A leucine near the C-terminus of the target, an LPS-assembly lipoprotein from Candidatus Puniceispirillum sp., offers a nonpolar foothold on a helix rich in glutamine and basic residues. The binder is a 91-residue miniprotein. All structures and outcomes here come from computational modelling and, however plausible, are unconfirmed by experiment.

Target sequence: MLASCSGVSIGALDSRVEADISSVAVIDTGGRAGQLYNRELRRALYVKGEASPAYDLTSTISVSSSSTLSVRGVTSTFKKMTMTAVFTLKKQDDGEVLLSDRVTADATLGTVSSLFGQDQSEAHARDRMAKLLAQRIVQQLQLYFLKNLDA

Starting binder: NEEDEEDEEEEYEELLEKIQKEFMKIFMKAYLEYRKKNGGKVDEEEFAEAMIEELFEFVEMVVKKYGLDPKEVYEMLAEQLVEMLEFLFSN

Here is the predicted structure of the unmutated complex.
């Protein structure tokens, strides 16, 4: 595929956008969900290493859940989990807000064959949601820097 | 067993994430090439039409490469494309 498509370069990005992404400093969000999210953000931002910071990314993470009763008379619980990140990107040198937005990820957990496996399913769901939020935020940051290449 | 099914689903989700990341790179490259070709100006409708062609080509390639369901891949990437275009051209 790559050898036959000489006009297409997978993974090629403007080095300026890549440099900007590497210069985003993650301001830690507290709590268990925040720690997972912070790790995934750093993993997604610093693929090529961390550069001298020029921007601050701050976030607030919230996790909520709700339950649904079974309709067949056997007690079973479906759980919907939602993770939301509200984030802000600022210039370090003057504090100018460059981008502020909200991203949300959902997961639905049904009754599994092992009730003791429910806690592990919730942990996996939380991990997956944190990865998804991090990916979407990095995508938005990439688009922001792309849009502002002349700024 | 259930553990094997969860591992297979995780691998599938990771593949879809990889595909979405690859499409994002194609999107950014196409934007930069269009911008350069047009003196720094990017017409939203014209760029969106070009990206629809890129979308079909990319879907065909990954479906063949990974043996995926064409409808599922198209729907996922089309939604992604709409989100990226809205971000790029909105205030």
């Amino acid at each position: 595929m790559l050898a036959s498509c000489s006009g297409v370069s997978i993974g090629a990005l403007d080095s300026r956008v890549e440099a900007d992404i590497s210069s985003v400093a993650v301001i830690d969000t507290g709590g268990r969900a925040g720690q997972l999210y912070n790790r995934e953000l750093r993993r997604a931002l610093y693929v090529k290493g961390e550069a001298s910071p020029a921007y601050d990314l701050t976030s607030t993470i919230s996790v909520s859940s709700s339950s649904t009763l079974s309709v067949r008379g056997v007690t079973s619980t479906f759980k919907k989990m939602t993770m939301t990140a509200v984030f802000t990107l600022k210039k370090q040198d003057d504090g100018e807000v460059l981008l502020s937005d909200r991203v949300t990820a959902d997961a639905t957990l049904g009754t599994v064959s092992s009730l003791f496996g429910q806690d592990q399913s919730e942990a996996h769901a939380r991990d997956r949601m944190a990865k998804l939020l991090a990916q979407r935020i990095v995508q938005q940051l990439q688009l922001y820097f792309l849009k502002n290449l002349d700024a | 067993n259930e553990e094997d099914e969860e591992d297979e689903e995780e691998e599938y989700e990771e593949l879809l994430e990889k595909i979405q990341k690859e499409f994002m790179k194609i999107f950014m490259k196409a934007y930069l090439e269009y911008r350069k070709k047009n003196g720094g100006k990017v017409d939203e409708e014209e760029f969106a039409e070009a990206m629809i062609e890129e979308l079909f080509e990319f879907v065909e390639m990954v479906v063949k490469k990974y043996g995926l369901d064409p409808k599922e891949v198209y729907e996922m990437l089309a939604e992604q494309l709409v989100e990226m275009l809205e971000f790029l051209f909105s205030n």

That leucine is L143. Initially, the binder's first helix runs from the target's R128 past L143 to D150, and its third helix lies against Q139 to K147. Changed positions always belong to the binder, and each mutant is built from and compared with the incumbent, the best design so far.

## Mutant 1

Changing E to F at position 13 and L to M at position 88 leaves a binder predicted to be stronger. F13 gives up a salt bridge to the target's R128 but still rests against it. L88 touched only the target's K147, whereas the longer, flexible M88 also reaches L143 and L146. This wider nonpolar contact may explain the gain, though neither change is isolated. Both are carried forward.

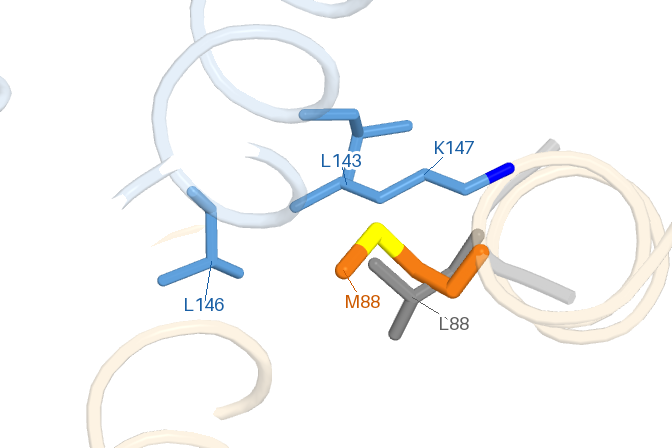
L to M at position 88 beside L143, L146 and K147, with the old side chain gray, the new one orange and target residues blue. Throughout, dashed lines are the polar contacts of just the one model drawn; some don't hold up in repeat predictions, and the text doesn't count them.

## Mutant 2

Following E to S at position 6 and F to M at position 87, the target is predicted to be bound less well. Position 6 grazes the target's H124 either way, and M87 keeps the ring's contacts with the target's L99, L143 and Y144. The contacts leave the decline unexplained.

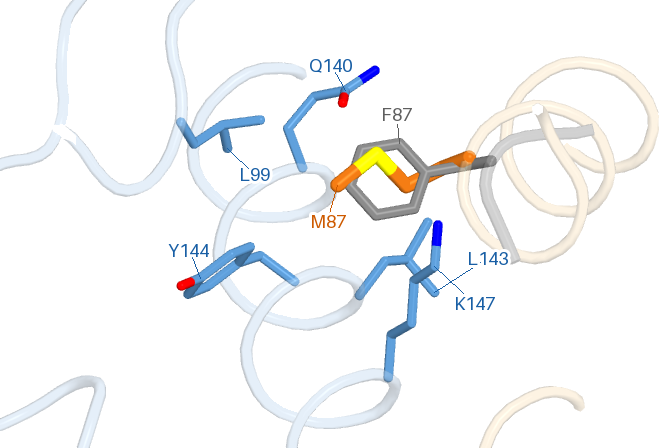
F to M at position 87, with the target's L99, L143 and Y144.

## Mutant 3

With E to L at position 33 and M to H at position 88, predicted binding moves sharply downward. No reliable complex emerges. E33 had no stable partner, so suspicion falls on the polar histidine, which may suit the target's L143 and L146 poorly.

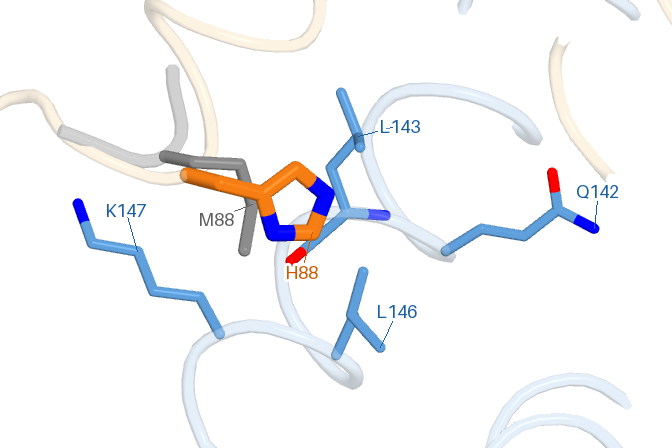
M to H at position 88, overlaid on the earlier pose, near the target's L143, L146 and K147.

## Mutant 4

Introduced together, Y to P at position 31 and F to W at position 87 severely impair predicted binding. The model cannot place the binder with confidence. Proline removes a ring from the target's L146 and probably distorts the first helix, while tryptophan may crowd the target's L143 and Y144.

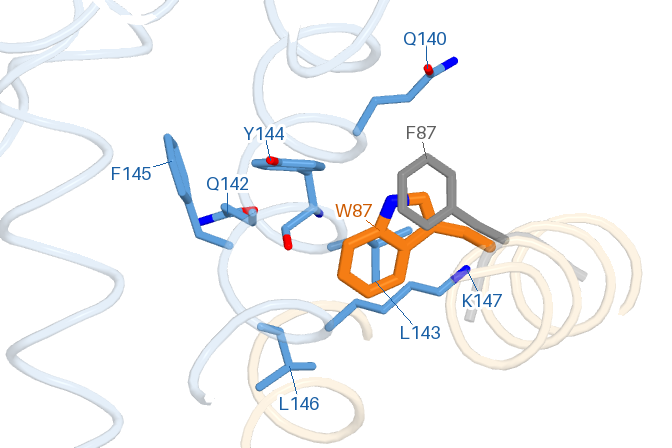
F to W at position 87, overlaid on the earlier pose, near the target's L143 and Y144.

## Mutant 5

The variant with M to I at position 28 and Y to F at position 34 is a keeper, predicted to bind better. I28 retains the target's Q142 and L146 but loses V17, and neither ring at position 34 engages the target steadily. The contacts do not account for the gain. Both changes enter the incumbent.

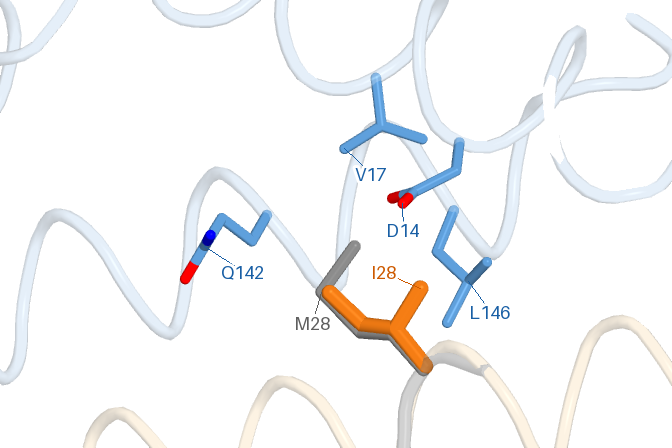
M to I at position 28, with the target's V17, Q142 and L146.

## Mutant 6

After Q to S at position 20 and Q to E at position 80, computed binding appears essentially unchanged. S20 preserves a hydrogen bond to the target's Q135 and adds one to Q139, perhaps offsetting the bond to Q139 lost at position 80. The binder's E9 also loses its salt bridge to R128. The incumbent stays.

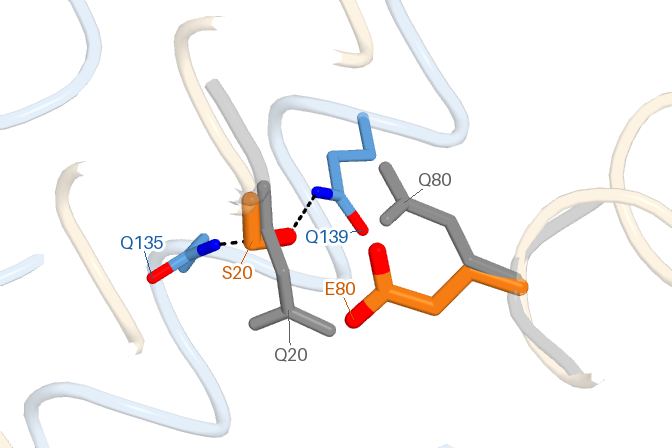
Q to S at position 20 and Q to E at position 80, with the target's Q135 and Q139.

## Mutant 7

Changing E to Q at position 9 and M to V at position 88 leaves a binder expected to be weaker. Neutral Q9 forfeits the salt bridge to the target's R128, and the short valine reaches L143 but neither L146 nor K147. The binder's Q20 also loses its hydrogen bond to Q135. Any of these losses could contribute.

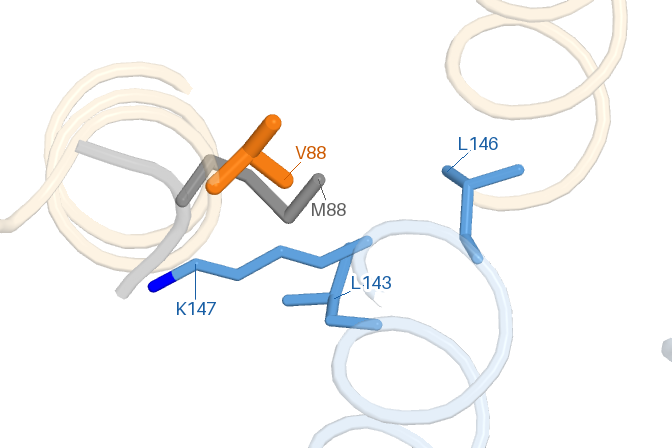
M to V at position 88, with the target's L143, L146 and K147.

## Mutant 8

Following F to L at position 13 and M to K at position 88, the target is predicted to be bound far less well. The binding mode becomes uncertain. Leucine replaces the ring against the target's R128, and lysine would bring positive charge to the target's leucines and K147, a plausible mismatch.

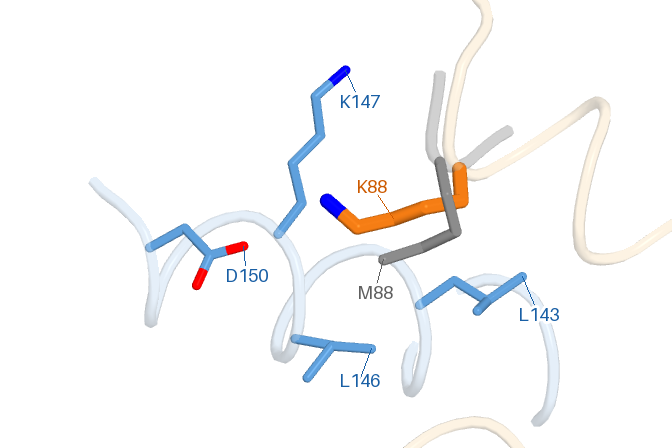
M to K at position 88, with the target's L143, L146 and K147.

## Mutant 9

For E to Q at position 9 with F to V at position 27, the predicted direction is steeply downward. No dependable pose results. Beyond removing the charge that paired with the target's R128, the mutant replaces a ring spanning L143 and L146 with a side chain probably too short to cover them.

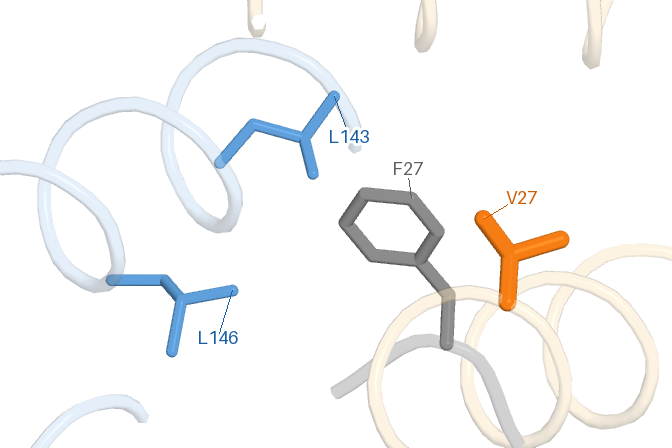
F to V at position 27, with the target's L143 and L146.

## Mutant 10

In this binder, F to I at position 27 and E to I at position 33 greatly impair modelled binding. Position 33 touches the target's I10 both before and after, but I27 loses L143 and L146, and the binder's Q80 loses its hydrogen bond to Q139. As with valine, a smaller branched residue seems unable to replace the ring.

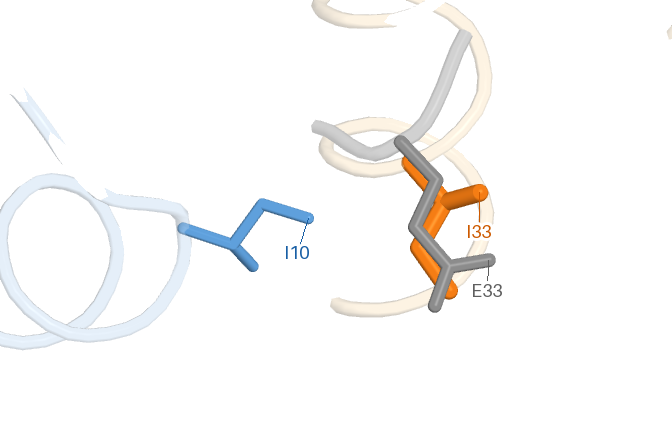
E to I at position 33, beside the target's I10.

## Mutant 11

The variant with M to A at position 24 and L to F at position 32 is dropped, its predicted binding far worse. Its placement is unreliable. Alanine offers little to the target's Q139, Q142 and L143, while phenylalanine may overfill the space leucine occupied among I10, L13, D14 and L146.

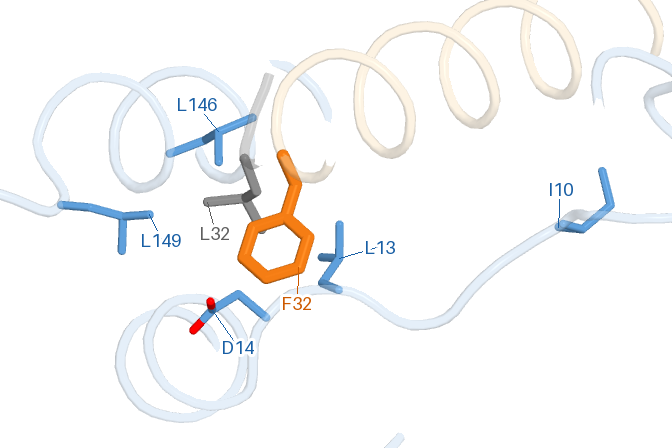
L to F at position 32, among the target's I10, L13, D14 and L146.

## Mutant 12

Binding after F to H at position 13 and E to S at position 14 is predicted to be about the same. Histidine lies against the target's R128 as phenylalanine did, suggesting that either flat ring serves, and serine sheds only a marginal contact with K131. Neither change is retained.

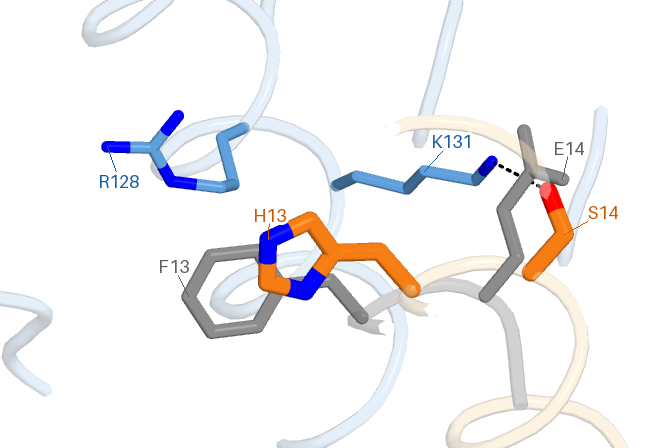
F to H at position 13 and E to S at position 14, with the target's R128 and K131.

## Mutant 13

Changing I to L at position 28 and M to F at position 84 leaves a much weaker binder in the model. No convincing complex forms. I28 sat against the target's Q142 and L146, and M84 against L143. Both replacements are nonpolar, so shape or bulk is the likelier problem.

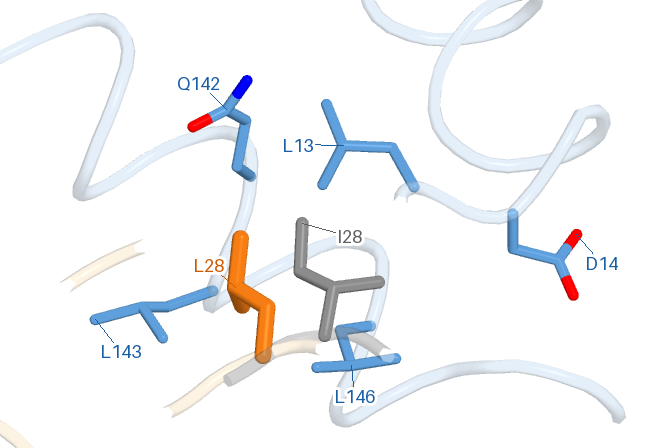
I to L at position 28, with the target's Q142, L143 and L146.

## Mutant 14

Following E to M at position 17 and K to R at position 21, the target is predicted to be bound better. E17 touched only the target's Q135; M17 also covers K131 and L132 and hydrogen-bonds to Q135 through the backbone. R21 turns a glancing contact with Q135 into packing and a hydrogen bond.

The binder's F13 now extends to K131 and L132, and its E10 pairs with R128, although its Q80 releases Q139. Fuller coverage of this stretch of the target helix plausibly explains the gain. Both changes are carried forward.

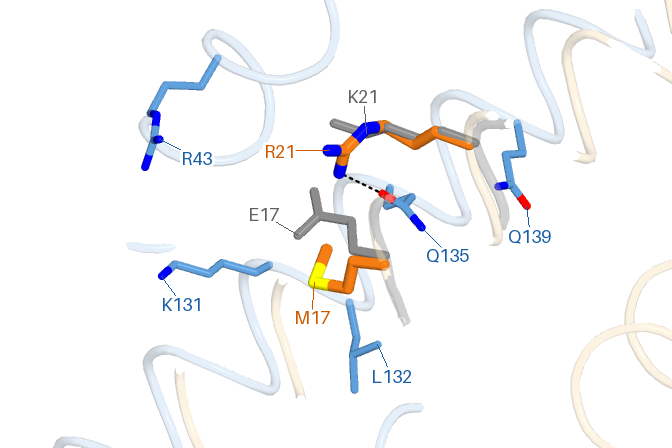
E to M at position 17 and K to R at position 21, with the target's K131, L132 and Q135.

## Mutant 15

With M to T at position 24 and K to A at position 36, predicted binding shows no clear shift. T24 trades packing on the target's Q139, Q142 and L143 for a hydrogen bond to Q139, which the binder's Q80 and M84 also regain as a partner, perhaps in compensation. A36 still touches the target's I10. The incumbent stands.

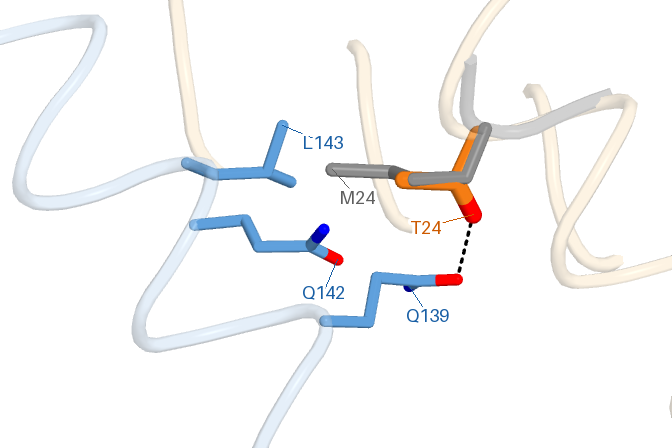
M to T at position 24, with the target's Q139, Q142 and L143.

## Mutant 16

Together, Y to W at position 31 and K to Y at position 36 have no appreciable effect on predicted binding. The larger rings keep the same target partners, L146 and I10 respectively, and apparently add little. Neither is adopted.

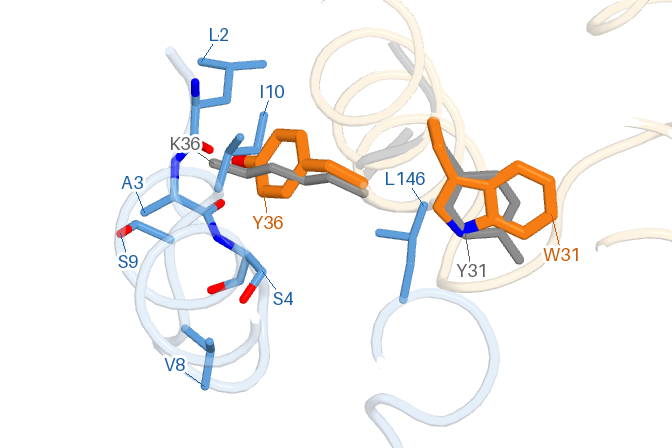
Y to W at position 31 and K to Y at position 36, with the target's L146 and I10.

## Mutant 17

The variant with Y to L at position 31 and M to R at position 88 is discarded, with far worse predicted binding. L31 scarcely reaches the target's L146, and R88 leaves both leucines and only brushes K147. The binder's M24, L32 and K36 lose contacts too, suggesting a wider loosening.

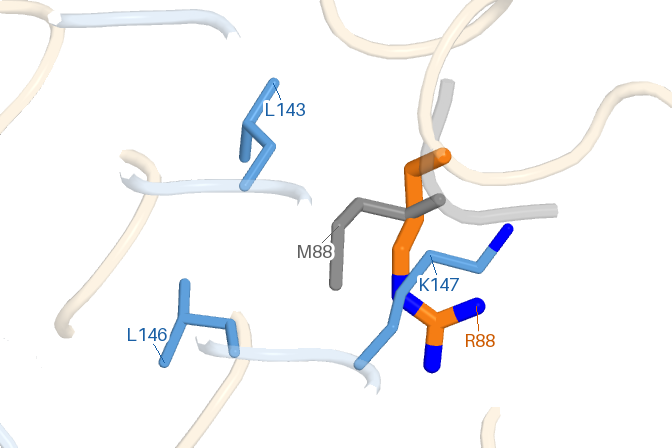
M to R at position 88, with the target's L143, L146 and K147.

## What the target asks of a binder

The best design is mutant 14, which also carries the changes of mutants 1 and 5 and is predicted to bind far better than the starting binder.

Final binder: NEEDEEDEEEEYFELLMKIQREFMKIFIKAYLEFRKKNGGKVDEEEFAEAMIEELFEFVEMVVKKYGLDPKEVYEMLAEQLVEMLEFMFSN

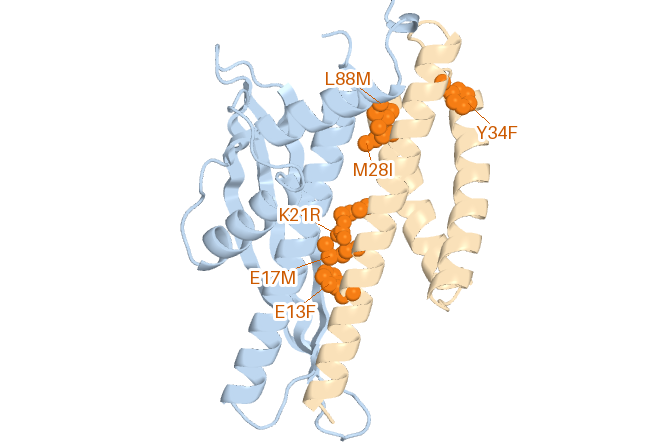
The final complex, with the target pale blue, the binder pale orange and side chains that differ from the start as orange spheres.

The predictions favor close nonpolar coverage of the target's L143 and L146, supplied by the binder's F27, I28, L32, M84, F87 and M88, with a large aromatic residue at position 31. Toward the target's R128, K131 and L132, they favor a ring at position 13 and methionine at 17. Polar partners complete the interface: the binder's Q20 and R21 meet Q135, its E10, E14 and E83 meet R128, K131 and R136, and its R35 meets D150. Positions 20 and 36 appear tolerant, and position 24 accepts methionine or threonine.

The predictions disfavor short, polar or positively charged residues at position 88, smaller branched residues at 27, proline or leucine at 31, and added bulk at 32, 84 or 87. Because every mutant pairs two changes, each of these preferences remains an inference.